# Antibody substitutions at the surface of a Magnetovibrionaceae HMA domain

The starting design was an antibody Fv set against the helices, strand and connecting loop of an HMA domain-containing protein from Magnetovibrionaceae. All structures were predicted, and every outcome was computed from them rather than measured.

Target sequence: MISDILVLFSAPQSELDMSRAISRLMEIDTSVLAHRKEGSERLLLVKFSPQTVSPNAILQALRGVGFTVSIAGG

Starting design: VH: EVQLVQSGAEVKKPGESLKISCKGSGYDFTFDFISWVRQMPGKGLEWMGFIAFLSGKTNYAPSFQGQVTISADKSISTAYLQWSSLKASDTAMYYCARVYRTFDAVAFDSWGQGTLVTVSS VL: DIQMTQSPSSLSASVGDRVTITCRASQSISDFLAWYQQKPGKAPKLLIYAADNLESGVPSRFSGSGSGTDFTLTISSLQPEDFATYYCQQLLHRPLTFGQGTKVEIK

Computed backbone of the complex, before any changes:
Amino acid sequence: MISDILVLFSAPQSELDMSRAISRLMEIDTSVLAHRKEGSERLLLVKFSPQTVSPNAILQALRGVGFTVSIAGG
Amino acid sequence: EVQLVQSGAEVKKPGESLKISCKGSGYDFTFDFISWVRQMPGKGLEWMGFIAFLSGKTNYAPSFQGQVTISADKSISTAYLQWSSLKASDTAMYYCARVYRTFDAVAFDSWGQGTLVTVSS
Amino acid sequence: DIQMTQSPSSLSASVGDRVTITCRASQSISDFLAWYQQKPGKAPKLLIYAADNLESGVPSRFSGSGSGTDFTLTISSLQPEDFATYYCQQLLHRPLTFGQGTKVEIK
Repeated sequence: MISDILVLFSAPQSELDMSRAISRLMEIDTSVLAHRKEGSERLLLVKFSPQTVSPNAILQALRGVGFTVSIAGG
Repeated sequence: EVQLVQSGAEVKKPGESLKISCKGSGYDFTFDFISWVRQMPGKGLEWMGFIAFLSGKTNYAPSFQGQVTISADKSISTAYLQWSSLKASDTAMYYCARVYRTFDAVAFDSWGQGTLVTVSS
Repeated sequence: DIQMTQSPSSLSASVGDRVTITCRASQSISDFLAWYQQKPGKAPKLLIYAADNLESGVPSRFSGSGSGTDFTLTISSLQPEDFATYYCQQLLHRPLTFGQGTKVEIK
């Protein structure tokens, strides 16, 4: 079972910052796949296995490396 | 063009140390992970672990935890696999591979040519 | 750990044959499965990623299918260059385990 969330950054992110964020997420678990939402500098679509990864773990990993993030729509 | 070039074949004796390398070129590897894979003579592929270039963080398969050290020098796009004391059972081909990631998939899309390690008295 | 079991361990086939290799995961891995081809003395080469996506430059006679626990690699019409050993790999959870391999030999 794979779930997804939409992560909202408080500010626009450069391509390099998004790449840094995506790399950090894979360190949690290889099931964590992410891409920039098309046309956005502030939204990252993140897929994950809920067996091993929670939405809070995703947010905490990104906050731990200096991003200000929340779950969009929720 | 993404390329992974490994250090040359090694002939060693039990108890000796060894560090082999995997140098990436043709792309910016800053955000990549590199895996190491063992293939014992006549046997299949075994995932040993990987390292994130950016953070230096490693993950090992349980059977290799404490048996080898994976490290990297991101300034020269090079990953390493190291033994402190080789055993005859370490005789194998060792591959490095780039961990390919998109929003859809994970796979090992680029592989080094392999480093043959022979450990015999 | 997620175990990957390939069937058969080896097979003999003729040029032009349709070849099917299966891979079973000990628990669901969704579509986090890759297939590799390895020829003697060479590094593995990626064929299929995410269970059914053909890697760039791989001939269209190769295809993958499956999701969950049961996966299949199919070669629709075997060519002389396809005699090799094939491996599946799950990439959902560490350790990122491979199947034991399937050797495809000329009949």

Numbering is sequential along each chain. Heavy CDR-H1 and CDR-H2 lay along the target helix around L16 to E27, while CDR-H3 reached from M26 to the strand residues L33 to H35 and K47. Light CDR-L1 and CDR-L3 met the target loop around D29 to S31.

## 1. Heavy T102K and A105Y

Both original CDR-H3 residues only grazed target L33. Replacing them left the modelled likelihood of binding about the same, and neither substitution was kept. Heavy K102 found no stable partner, Y105 still only brushed L33, and heavy F103 lost its backbone hydrogen bond to target K47.

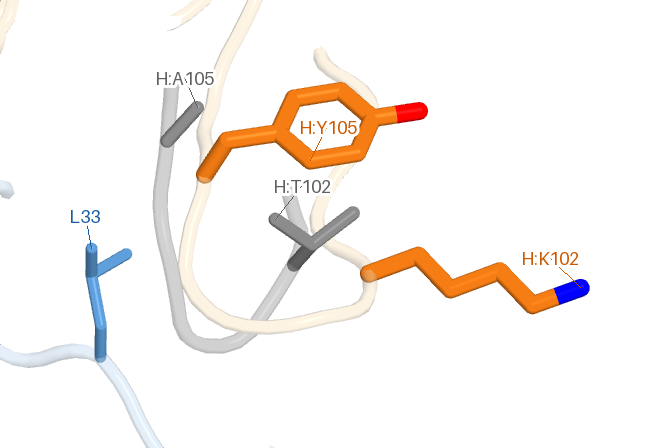
Heavy A105Y and T102K near target L33, with old side chains gray, new ones orange and target residues blue. Throughout, dashed lines are the polar contacts of just the one model drawn; the text follows the consensus of the predictions, so the two can differ.

## 2. Heavy F103L and light F32L

Heavy F103 rested on target A34 and H35, with a backbone hydrogen bond to K47; light F32 covered target I2, S31 and L33. The model rated this design far less likely to bind and could not place it reliably. Broad aromatic faces may be needed here, although neither substitution was tested alone.

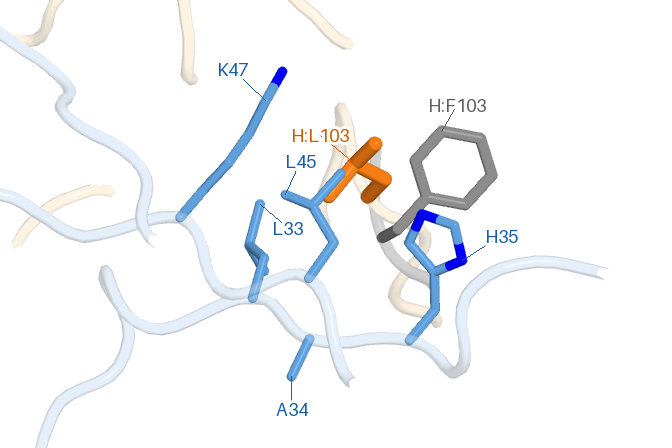
Heavy F103L with target L33, A34, H35, L45 and K47.

## 3. Heavy R101L

This CDR-H3 arginine lay against target M26. Predicted binding became far less likely, and no dependable complex emerged. Leucine would seem to suit a methionine neighbour, so the position may need an unbranched stem or a polar tip.

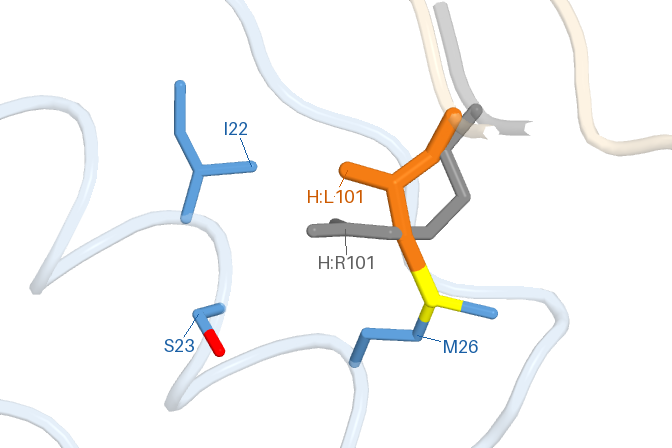
Heavy R101L beside target I22, S23 and M26.

## 4. Heavy V99A

Heavy V99 also contacted target M26. With alanine, the design was less likely to bind, by the model. The methyl group was probably too short to hold M26, and a new contact between light R94 and target T30 did not compensate.

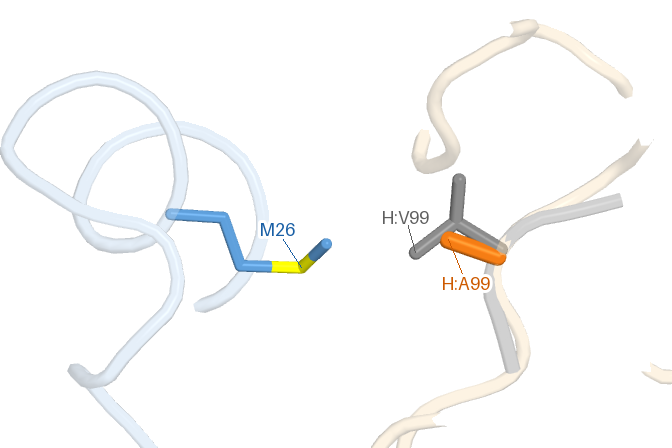
Heavy V99A next to target M26.

## 5. Heavy F103Y

This substitution added a hydroxyl to the ring lying on target A34 and H35. The prediction hardly moved, and the starting design remained the current lead. Tyrosine lost A34 but retained H35 and the backbone bond to K47, suggesting that either ring could serve.

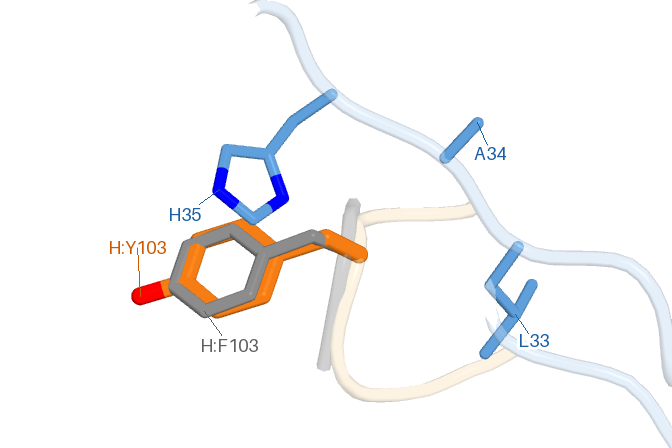
Heavy F103Y with target L33, A34 and H35.

## 6. Light F32Y

The CDR-L1 phenylalanine spanned target I2, S31 and L33. Tyrosine made binding more likely in the model, and this design became the current lead. It preserved those contacts and added a hydrogen bond to the target S31 backbone, while light S30 gained contact with I2. The hydroxyl probably helped anchor the ring against the loop.

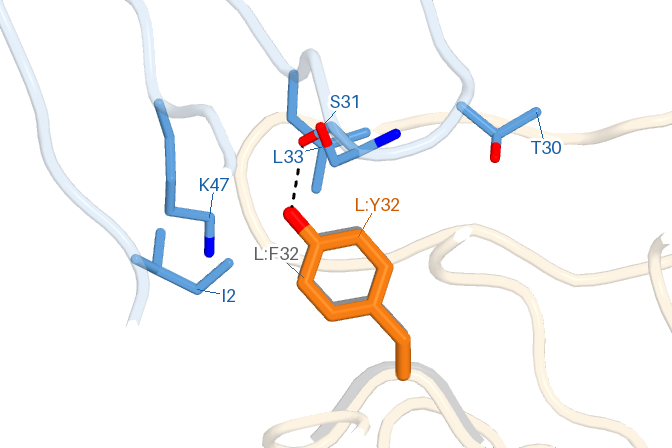
Light F32Y among target I2, T30, S31, L33 and K47.

## 7. Light L92I

In CDR-L3, L92 touched target S31 and hydrogen-bonded through its backbone to T30 and S31. The isoleucine design was predicted to be more likely to bind and was carried forward. Its own contacts were unchanged, but neighbouring light H93 gained a backbone hydrogen bond to T30. Branching nearer the main chain may have favored a better-fitting loop shape.

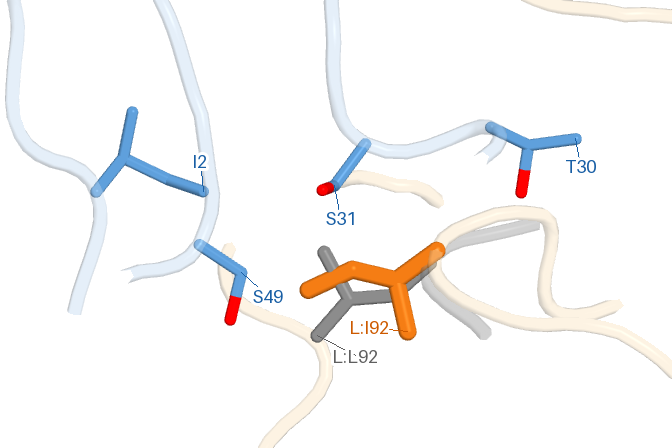
Light L92I near target I2, T30, S31 and S49.

## 8. Heavy F31V

The CDR-H1 ring lay across target L16, S19, R20 and S23. Modelled binding was less likely than for the current lead. Valine reached only S19, apparently being too small to cover this stretch of helix.

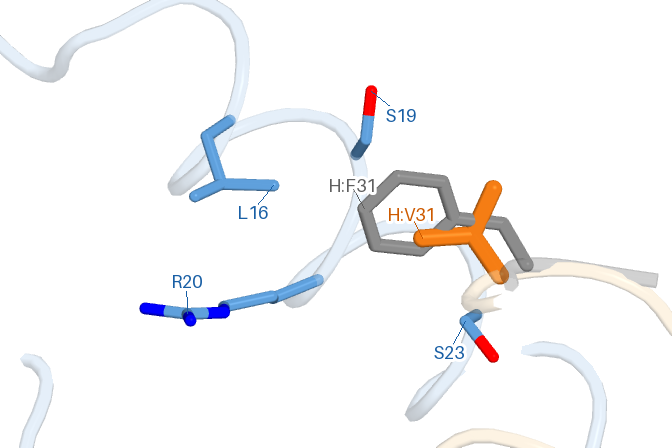
Heavy F31V against target L16, S19, R20 and S23.

## 9. Heavy A52N and R101Q

Heavy A52, in CDR-H2, touched target E27, and heavy R101 touched M26. Together the substitutions made the design more likely to bind, by the model, and both entered the current lead.

Heavy N52 retained E27 and formed hydrogen bonds to it and to target S23, which heavy F31 no longer touched. Heavy Q101 retained M26, added L33 and hydrogen-bonded to the target V32 backbone. Amides can both donate and accept hydrogen bonds, which plausibly suited these sites, but their separate contributions were unresolved.

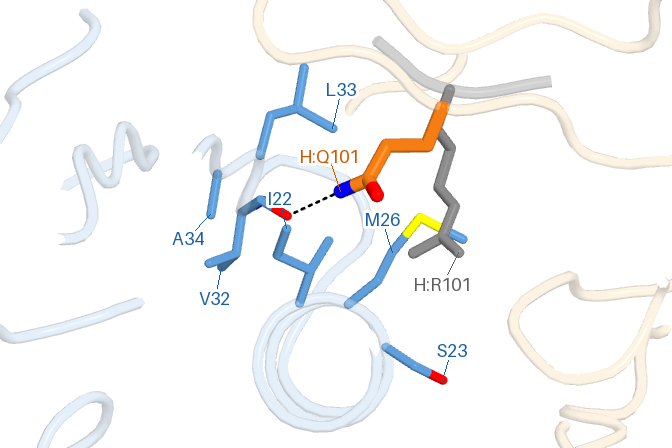
Heavy R101Q with target I22, S23, M26, V32, L33 and A34.

## 10. Light I92Q

Light I92 sat against target S31, its backbone bonded to T30 and S31. Glutamine lowered the predicted likelihood of binding. Only a backbone hydrogen bond to S31 remained, suggesting that a flexible polar side chain supported this loop less well than leucine or isoleucine.

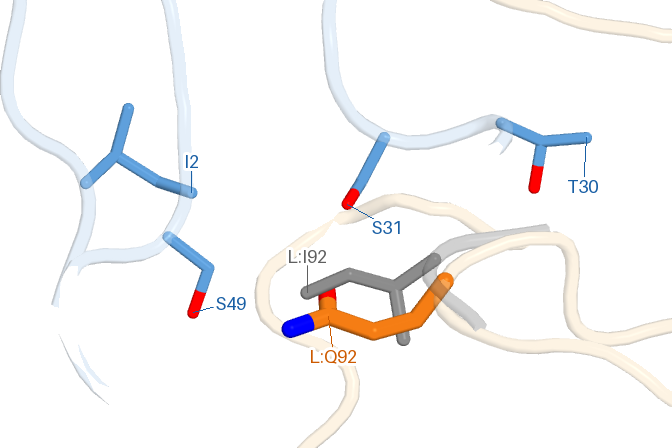
Light I92Q near target I2, T30, S31 and S49.

## 11. Heavy S55G and light Y32E

Heavy S55 hydrogen-bonded to target E27; light Y32 covered target I2, S31 and L33 and bonded to the S31 backbone. By the model, this design was far less likely to bind.

The antibody shifted on the target. Heavy G55 held no lasting contact, and light E32 gave up I2 and S31 while gaining a hydrogen bond to H35 and a salt bridge with K47. Heavy F31, F33 and F50 lost target R20, E27 and T30, respectively. The new contacts apparently could not replace the old, though either substitution might have been responsible.

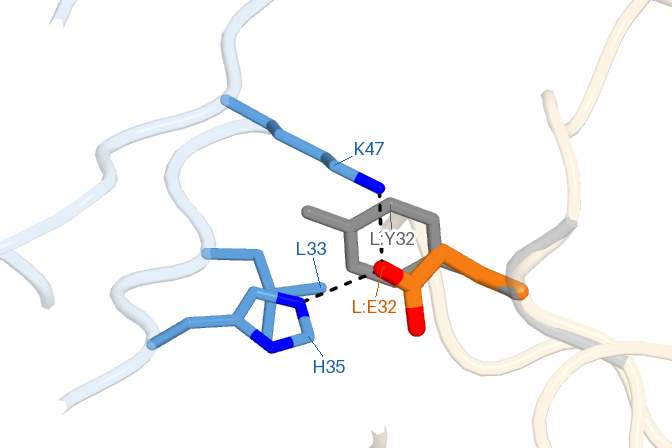
Light Y32E with target L33, H35 and K47, the old binder overlaid on the new pose.

## 12. Heavy F103Y

In the current lead, heavy F103 extended across target L33 to H35 and L45 to K47. Tyrosine made no clear difference to predicted binding and was not adopted. It gained a hydrogen bond to target D4 but lost L33, changes that may have offset each other.

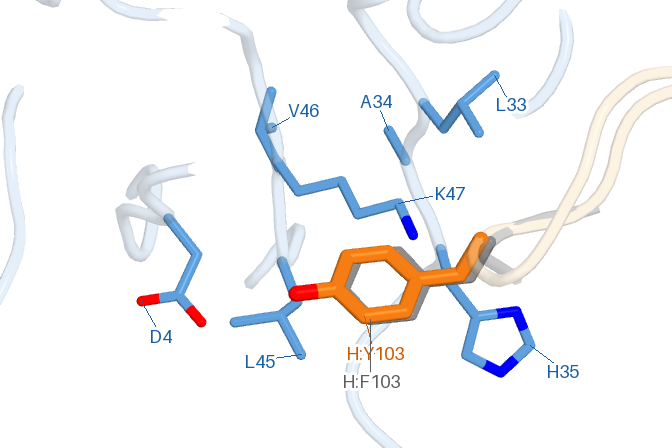
Heavy F103Y with target D4, L33 to H35 and L45 to K47.

## 13. Heavy K57R

This CDR-H2 lysine leaned on target E27. The model found arginine about equally likely to bind, so lysine stayed. Heavy R57 formed a salt bridge with E27 but also approached target R24, whose positive charge may have cancelled the benefit.

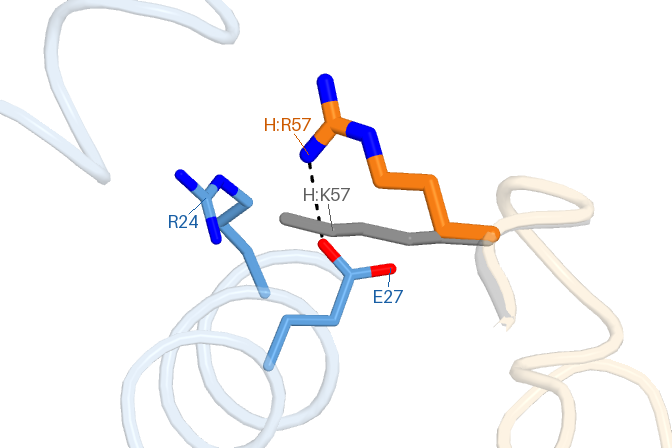
Heavy K57R near target R24 and E27.

## 14. Light L91Q

Light L91 engaged the target through a backbone hydrogen bond to T30. With glutamine, binding was computed to be less likely. That bond survived, and heavy F103 lost target V46, but these contacts did not clearly explain the decline.

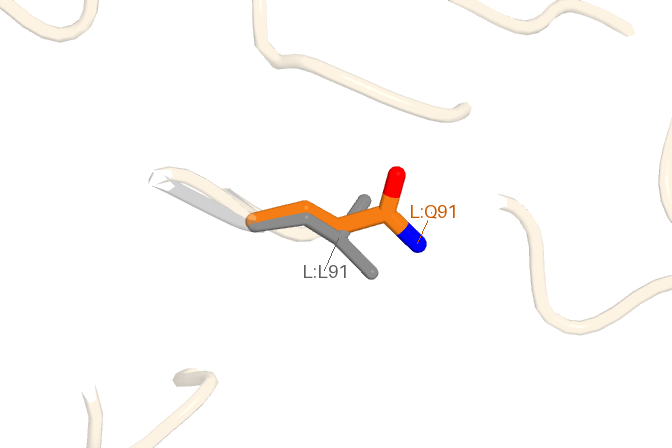
Light L91Q, with no target residue close enough to draw.

## 15. Light H93A

The CDR-L3 histidine hydrogen-bonded to target D29, touched D29 and T52, and bonded through its backbone to T30. The alanine design was less likely to bind in the model. It only skimmed T30 and T52, so the missing hydrogen bonds probably outweighed new contacts from light I92 to target S49 and light R94 to T30. Heavy F103 also lost target V46.

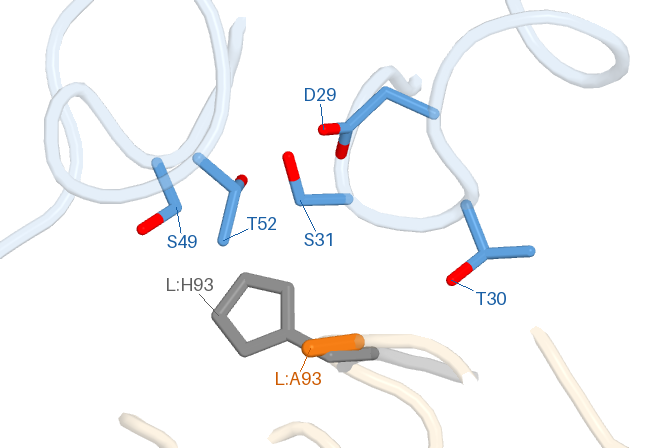
Light H93A beside target D29, T30, S31, S49 and T52.

## Final design and target preferences

The best design came from step 9 and carried light F32Y and L92I with heavy A52N and R101Q. The model placed it confidently and rated it far more likely to bind than the start.

Final design: VH: EVQLVQSGAEVKKPGESLKISCKGSGYDFTFDFISWVRQMPGKGLEWMGFINFLSGKTNYAPSFQGQVTISADKSISTAYLQWSSLKASDTAMYYCARVYQTFDAVAFDSWGQGTLVTVSS VL: DIQMTQSPSSLSASVGDRVTITCRASQSISDYLAWYQQKPGKAPKLLIYAADNLESGVPSRFSGSGSGTDFTLTISSLQPEDFATYYCQQLIHRPLTFGQGTKVEIK

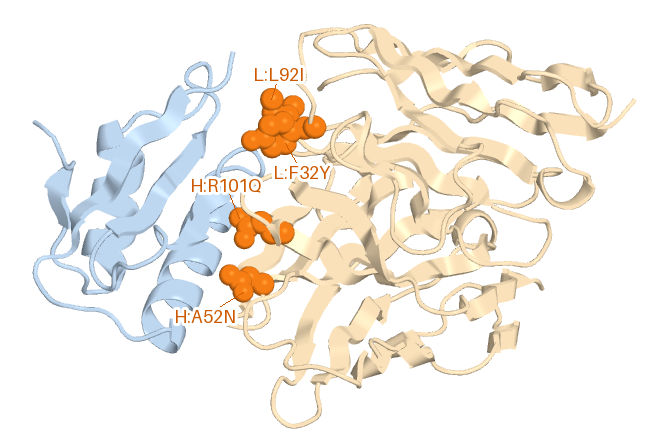
The final complex, with the target pale blue, the binder pale orange and side chains differing from the start as orange spheres.

Along the target helix, the predictions favored a large ring at heavy 31 and valine over alanine at heavy 99, against M26. They also favored paired amides at heavy 52 and 101, bonding to target S23, E27 and the V32 backbone. On the target strands, heavy 103 accepted phenylalanine or tyrosine.

At the target's D29 to S31 loop, the model preferred tyrosine at light 32, leucine at 91, isoleucine at 92 and histidine at 93. It disfavored shrinking these interface residues, glutamine at light 91 or 92, leucine at heavy 101, and both designs that removed the light 32 ring alongside another substitution. New salt bridges brought no predicted gain when they came with a nearby like charge or a shifted pose.